Side-chain substitutions in a minibinder against a DUF488 protein

The target is a DUF488 domain-containing protein from Dysgonomonas.

Target sequence: MTEIRLKRVYDEFDESDGYRILIDRLWPRGIKKESLKLDLWDKDIAPSTELRKWFHSDQSGNWNEFVVRYIAELRATNALPELVENIRGKKTITLLYGAKDPEHNQAVVLKDELKKRVDPV

Starting binder sequence: SRKKYAKAYREYVRKIYLKKKKEKEKKYKEVYKLGKKKGRSEKEIKDFEERFNFQLQVAKDHANADEPDEDDFLQLFGRIKDFLKEYEKEFQ

The predicted pose of the binder on its target:
Amino acid sequence: MTEIRLKRVYDEFDESDGYRILIDRLWPRGIKKESLKLDLWDKDIAPSTELRKWFHSDQSGNWNEFVVRYIAELRATNALPELVENIRGKKTITLLYGAKDPEHNQAVVLKDELKKRVDPV
Amino acid sequence: SRKKYAKAYREYVRKIYLKKKKEKEKKYKEVYKLGKKKGRSEKEIKDFEERFNFQLQVAKDHANADEPDEDDFLQLFGRIKDFLKEYEKEFQ
């Protein structure tokens, strides 16, 4: 059973974070390369640039549609299956994101999609 | 013709990249010299250099991507601009 955690890029590193994955398309503002202690920067798993820009134009108004559209993007490409294979067998995964809102961000959506797929059969 | 427009857009983004790179490199050199002149430690200067080079590499990688986005690209250079301003104040 893989534990999947969410953590802001500005929160402190913890050794218990396990495999640390940045899921933003753009490098976070003000963060040094070494400070993030990143195992993977998966730009391809991030929302498309078009979707991200549209979402950020009205984050509260666009959240419900964002969830639907981001899930559709994840299911339409190889990025999600590839990420699942990269994390298969790992004990703990931490998804790193830059957004300020801890409840309405792409990491929440991605965690749910990953949880559906990483369970052993 | 669609090939021609896609090629023209990539050439446009690359031209902007080269222009912005030159502008930021010029300012970088000014701030670097300020730090040396003000007697900042070798560690501070090396940190400044490494952080500048990393941010410039991120911008370069974006400009060379299959689908470069001009707004994201300009945002990355805006961050480099702010970074240089912060170090200019720090080095005073």
């Amino acid at each position: 059973m893989t534990e999947i955690r969410l953590k802001r890029v500005y929160d402190e590193f913890d050794e218990s974070d396990g495999y640390r994955i940045l899921i933003d398309r753009l490098w976070p503002r003000g963060i040094k390369k070494e400070s993030l202690k990143l195992d993977l920067w998966d730009k391809d798993i991030a929302p498309s640039t078009e979707l991200r820009k549209w979402f950020h134009s009205d984050q509260s108004g666009n959240w419900n549609e964002f969830v639907v559209r981001y899930i559709a993007e994840l299911r339409a490409t190889n990025a999600l299956p590839e990420l699942v294979e990269n994390i298969r067998g790992k004990k703990t995964i931490t998804l790193l994101y830059g957004a300020k809102d801890p409840e309405h961000n792409q990491a929440v959506v991605l965690k749910d999609e990953l949880k559906k797929r990483v369970d052993p059969v | 013709s669609r090939k021609k427009y896609a090629k023209a857009y990539r050439e446009y983004v690359r031209k902007i990249y080269l222009k912005k790179k030159k502008e930021k490199e010029k300012k970088y050199k000014e701030v670097y010299k300020l730090g040396k002149k003000k007697g900042r430690s070798e560690k501070e200067i090396k940190d400044f250099e490494e952080r500048f080079n990393f941010q410039l590499q991120v911008a370069k990688d974006h400009a060379n991507a299959d689908e470069p986005d001009e707004d994201d690209f300009l945002q990355l250079f805006g961050r480099i601009k702010d970074f240089l301003k912060e170090y200019e104040k720090e080095f005073q």

Every structure and binding outcome here comes from prediction, and nothing has been measured.

Binder R51, in helix 2, rests against target K32. What does reversing its charge with R51E do?

Result: The modelled interaction gets stronger, and this variant becomes the current lead. E51 still lies against target K32 and adds a hydrogen bond to the backbone of target K33, while binder Y87 now meets K32 too. An acid probably suits these lysines better than another positive charge does.

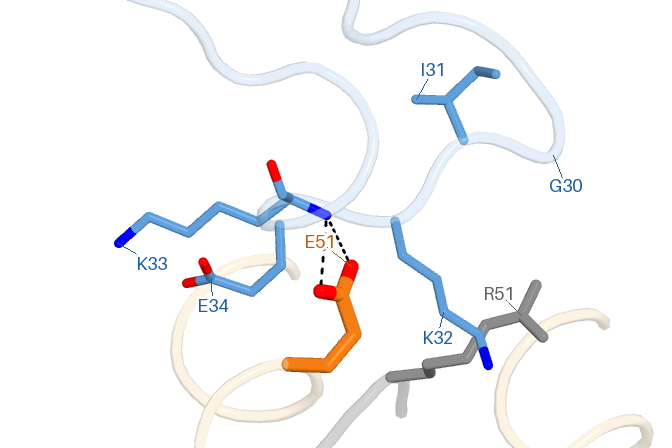
R51E beside target G30, I31, K32, K33 and E34, with the old side chain gray, the new one orange and target residues blue. These views use one predicted model apiece and draw its polar contacts as dashes; the text follows the consensus of the predictions, so the two can differ.

Binder E50 sits near target E34. Binder R79, in helix 3, touches target L26 and R29 and hydrogen-bonds to the W27 backbone. How does E50K/R79N fare?

Result: Computed binding goes up, and both substitutions carry forward. K50 has no lasting partner, and N79 stays against target R29. Each change removes a pairing of like charges, which may explain the gain, though their contributions cannot be separated.

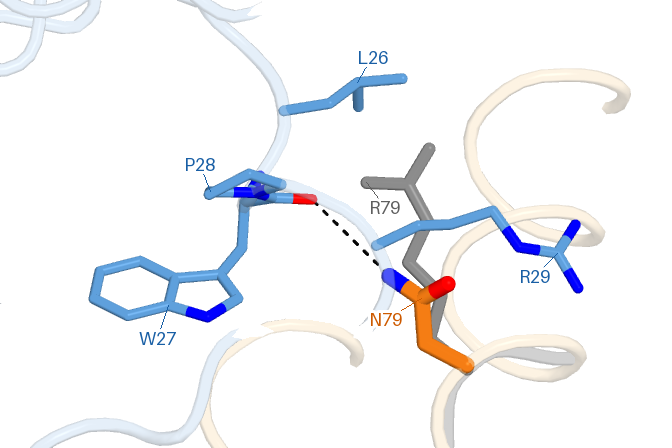
R79N with target L26, W27, P28 and R29.

What if E51F/D71F puts aromatic rings in place of binder E51, which contacts target K32 and K33, and binder D71, which forms a salt bridge from helix 3 to target K53?

Result: This is a far poorer predicted binder, so the current lead stays. The pose shifts, with F51 against target G30, I31 and K32, and F71 against target T49 and K53. New polar contacts form with target R25 and T49, but the salt bridges to K53 and K32 disappear. Nonpolar contact seems a poor exchange for acids beside these lysines.

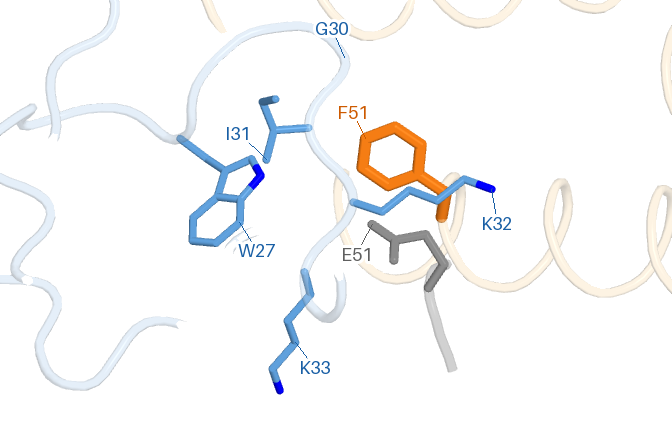
E51F with target W27, G30, I31, K32 and K33.

Binder Q55 grazes target W27 and I31, while binder D72 lies against target L26 and pairs with R52. What follows from Q55W/D72Y?

Result: Computed binding drops sharply, and the variant cannot be placed reliably on the target. Loss of the salt bridge and crowding by larger rings are both plausible causes.

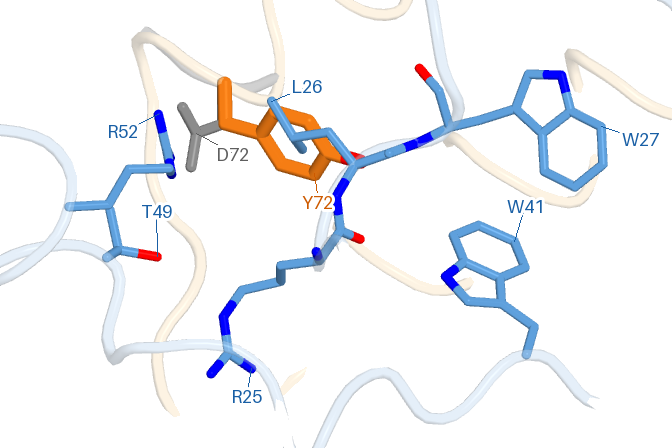
D72Y laid onto the earlier design's pose, with target R25, L26, W27, W41, T49 and R52.

In helix 2, binder F54 presses against target W27 and K33. How does F54E/D71Y compare, given that it also replaces a partner of target K53?

Result: The pair is predicted to be highly deleterious, and no dependable pose emerges. It removes a nonpolar contact and a charge pair together, so either could be responsible.

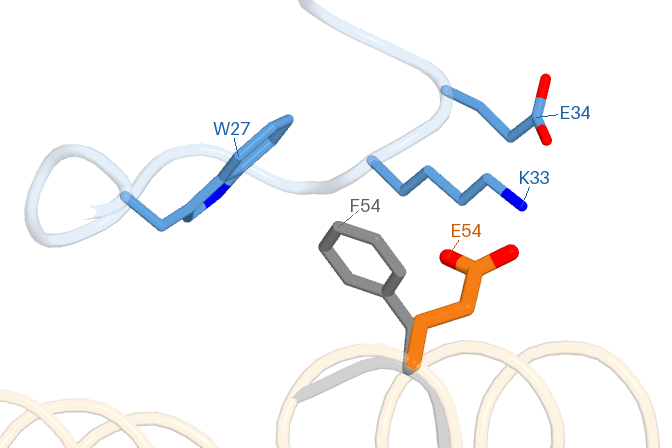
F54E overlaid on the earlier design's pose, with target W27, K33 and E34.

What about F54Y/D61W? It adds a hydroxyl to the binder ring that meets target W27 and K33, and replaces a helix 2 aspartate that just reaches target K43.

Result: The modelled interaction gets much weaker, leaving the binder's placement uncertain. The hydroxyl may fit badly, or tryptophan may be too bulky near target K43. This variant cannot distinguish the two.

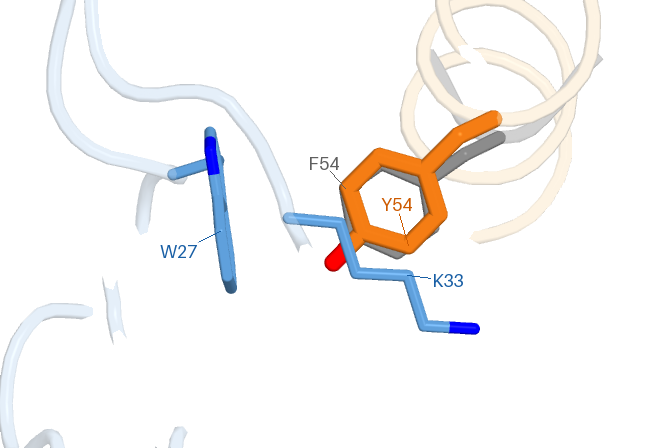
F54Y beside target W27 and K33.

Binder K29, in helix 1, makes no consistent contact with the target. Does the charge reversal K29E matter?

Result: It is predicted to be neutral and is not kept. E29 finds no partner either, which suggests that added negative charge needs a suitable neighbour on the target to be useful.

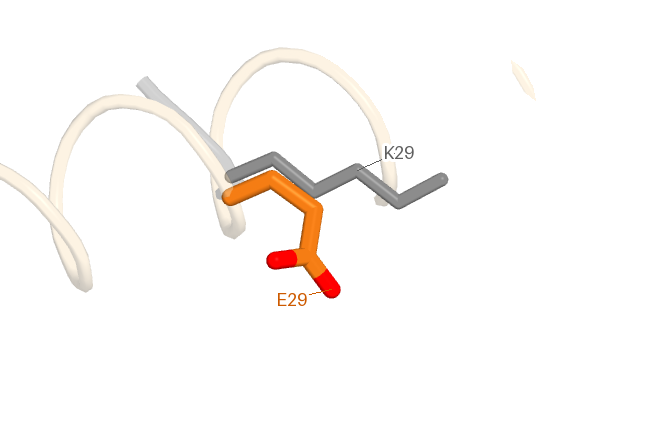
K29E, with no target residue near enough to draw.

In helix 3, binder D72 contacts target L26 and R52, and binder D82 pairs with target R29. What does D72V/D82S do?

Result: Computed binding falls steeply, and there is no trustworthy pose to inspect. Neither valine nor serine can form a salt bridge, so the likely cost is leaving one or both target arginines unpaired.

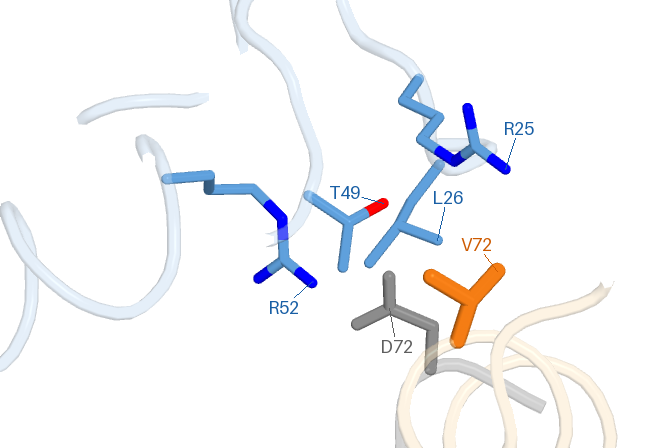
D72V with target R25, L26, T49 and R52.

Binder D61 brushes target K43, and binder D69, in the loop before helix 3, touches target T49 and pairs with K53. Where does D61S/D69G land?

Result: It is a poorer predicted binder than the current lead. S61 hydrogen-bonds to target K43, but G69 holds no contact, and binder Y87 loses a hydrogen bond to target K32. The missing salt bridge, or a more flexible loop, may outweigh the new bond.

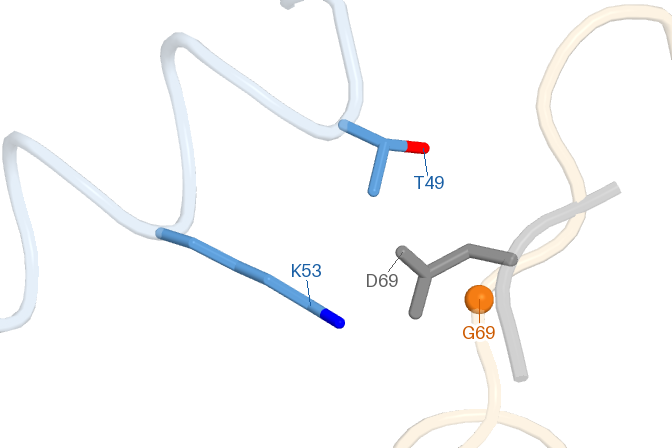
D69G beside target T49 and K53.

Neither binder E67, in that same loop, nor binder F73, in helix 3, touches the target consistently. What happens with E67D/F73L?

Result: The pair is predicted to be beneficial and joins the current lead. D67 makes a salt bridge and a backbone hydrogen bond with target R25, and binder D61 now pairs with target K43. L73 has no regular target contact. The shorter acid may fit the arginine better, although an indirect effect of L73 cannot be excluded.

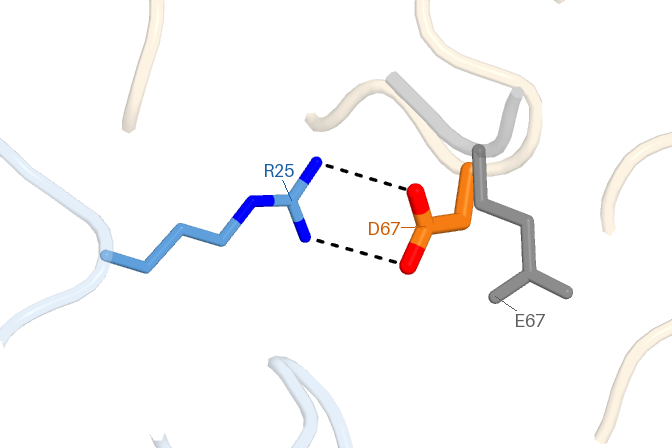
E67D beside target R25.

Binder E86, in helix 3, forms a salt bridge with target K32. How does the interface respond to E86I?

Result: Computed binding is about the same, and the current lead keeps E86. I86 does not engage the target. The bridge appears dispensable, perhaps because binder E51 and Y87 also lie against target K32.

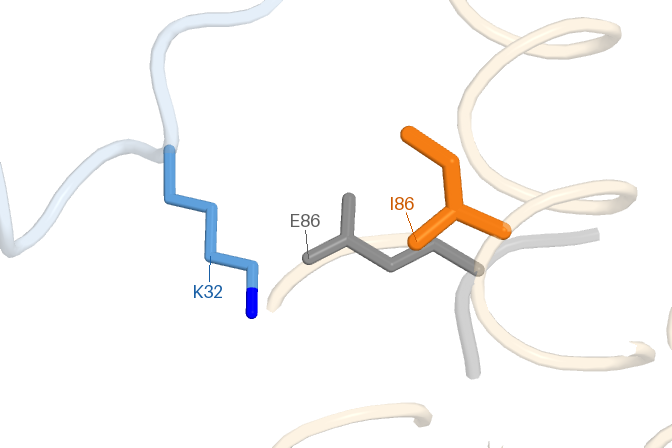
E86I beside target K32.

Binder D61 now pairs with target K43, and binder N79 touches target R29 and hydrogen-bonds to the G30 backbone. What comes of enlarging both with D61W/N79Q?

Result: The predicted effect is severely harmful, with no reliable pose. Both variants containing D61W behave this way, which casts suspicion on tryptophan, but it is never tested alone, and the longer glutamine could also misplace a hydrogen bond.

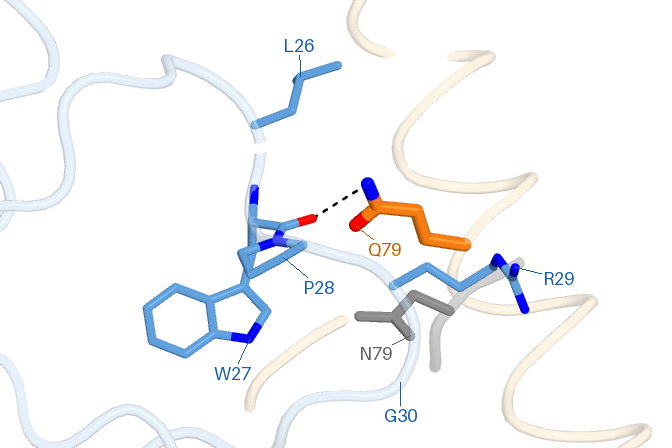
N79Q with target L26, W27, P28, R29 and G30.

How does F54D/P68K fare, replacing the binder ring against target W27 and K33 along with a loop proline that skims target R25?

Result: The modelled interaction becomes far weaker. D54 touches target K33 but not W27, and K68 has no stable partner. Binder K50 gains a salt bridge to target E34, while binder D61 loses its bridge to target K43 and binder D67 its backbone hydrogen bond to target R25. Lost aromatic packing and a disturbed loop may both contribute.

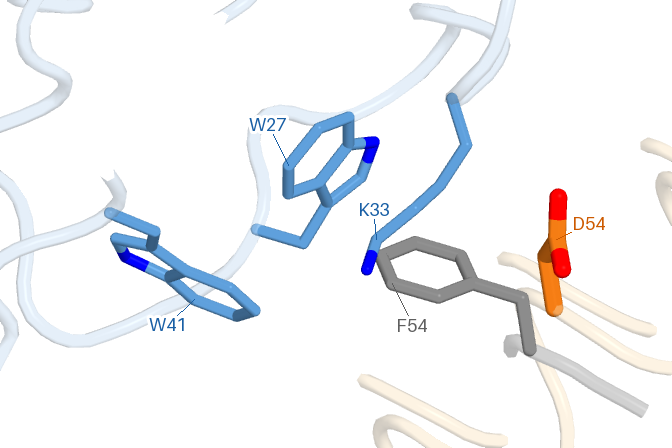
F54D with target W27, K33 and W41.

Binder A6, near the N-terminus, has no regular target contact, while binder Y87, in helix 3, leans on target K32. What does A6S/Y87E bring?

Result: This is a better predicted binder and becomes the current lead. E87 forms a salt bridge with target K32, which binder E86 gives up, and S6 makes no lasting contact. Position 87 may present an acid to this lysine at a better angle, though A6S could play a part.

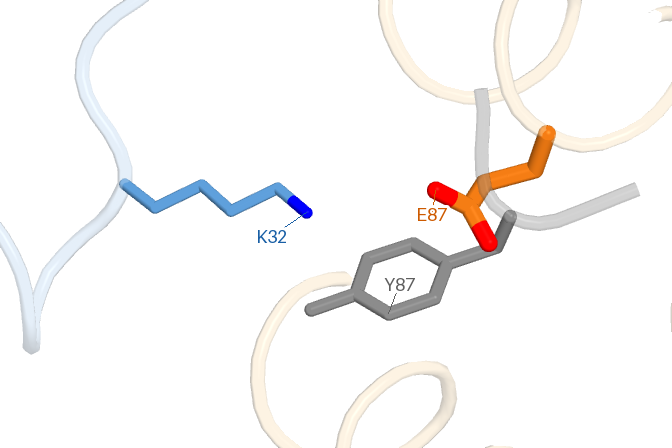
Y87E beside target K32.

Binder F54 meets target W27 and K33, and binder D67 holds target R25 through a salt bridge and a backbone hydrogen bond. What is the effect of F54D/D67Y?

Result: Computed binding goes down a long way. Y67 keeps the backbone bond but not the bridge, and D54 again misses target W27. Binder K50 pairs with target E34, apparently without making up for those losses.

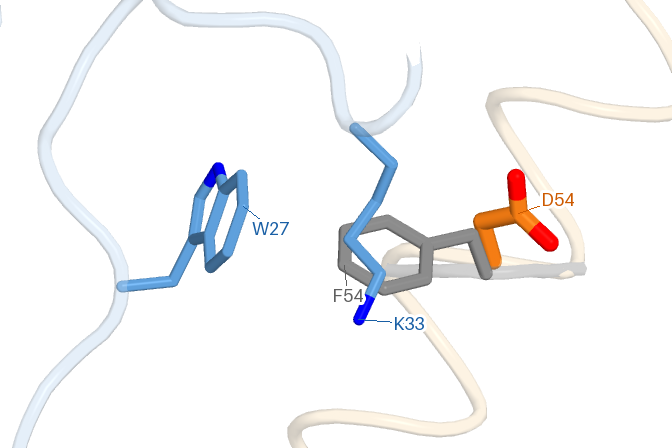
F54D beside target W27 and K33.

Binder A65, in the loop, lightly touches target R25, and binder Q75, in helix 3, does the same to target L26. What do the added acids of A65D/Q75E do?

Result: They are predicted to be deleterious. D65 forms a salt bridge with target R25, but binder D67 loses its own. E75 only grazes target L26 and R29, and binder D47 ends up near the like charge of target E34. The new acids seem to rearrange an existing pairing without adding anything useful.

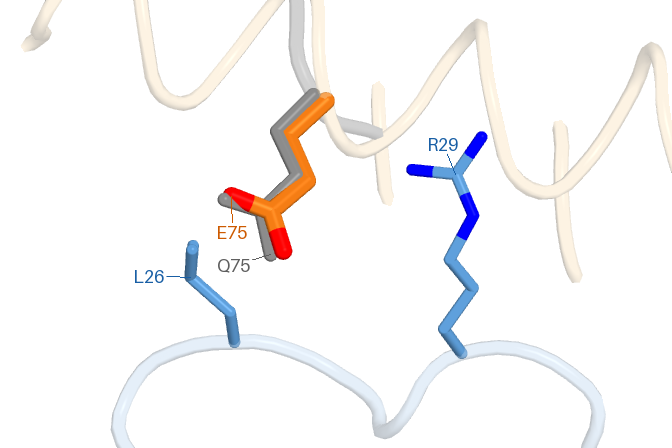
Q75E beside target L26 and R29.

Suppose F54V is the only substitution, putting a smaller nonpolar side chain where the binder's ring meets target W27 and K33. What happens?

Result: The variant is a much poorer predicted binder. V54 retains target K33 and loses W27. Here the effect belongs to position 54 alone, and it suggests that the ring's reach and flat face matter beyond simple hydrophobicity.

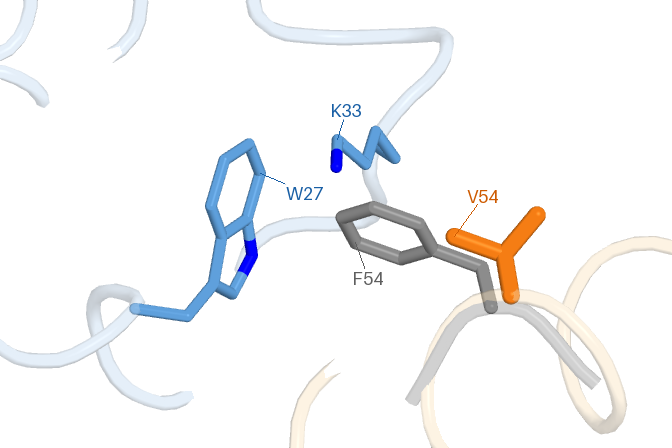
F54V beside target W27 and K33.

Binder Q55 lies at the edge of target W27 and I31, and binder L76, in helix 3, sits against target L26. How does Q55N/L76I compare?

Result: The modelled interaction gets weaker, and the current lead stands. N55 loses its light contacts, I76 still meets target L26, and binder F54 gains contact with target W41. These changes do not clearly explain the decline.

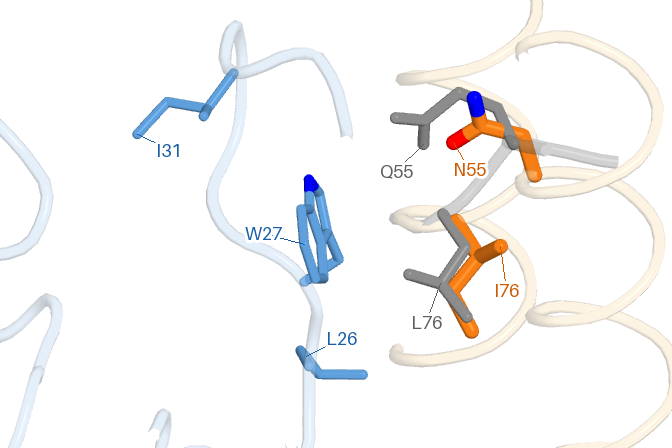
L76I and Q55N with target L26, W27 and I31.

The best design overall is the A6S/Y87E variant, which carries A6S/E50K/R51E/E67D/F73L/R79N/Y87E relative to the start. It is a far better predicted binder than the starting design, and its interface is modelled with confidence.

Final binder sequence: SRKKYSKAYREYVRKIYLKKKKEKEKKYKEVYKLGKKKGRSEKEIKDFEKEFNFQLQVAKDHANADDPDEDDLLQLFGNIKDFLKEEEKEFQ

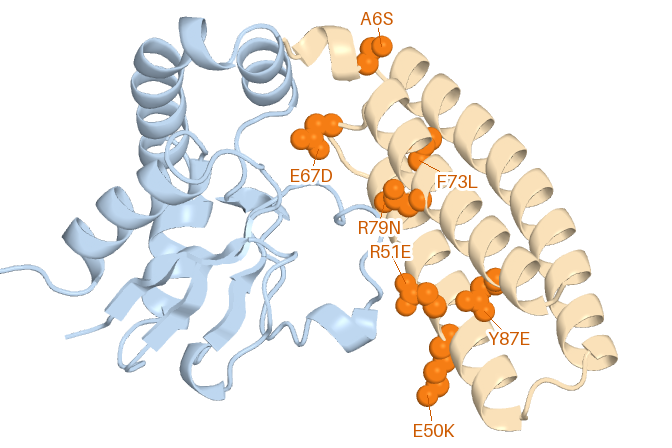
The whole final complex, with the target pale blue, the binder pale orange and side chains that differ from the start as orange spheres.

What, then, does this target want? The predictions favor well-placed acids around a small nonpolar patch. On that patch, binder F54 meets target W27 and K33, binder V58 meets target W41, and binder L76 meets target L26. Phenylalanine at 54 has the clearest support, since every variant replacing it has much weaker computed binding.

Around the patch, the favored binder pairs D67 with target R25, D69 and D71 with target K53, D72 with target R52, D82 with target R29, and E87 with target K32. It also places E51 against target K32 and the K33 backbone, and a small neutral amide, N79, against target R29 and the W27 backbone. Of these, only E51 is supported by a substitution made alone.

The predictions argue against arginines facing the target's basic residues, against trading the paired acids at binder 61, 67, 69, 71 and 72 for bulky rings or other uncharged residues, and against adding an acid where the target's charge already has a good partner.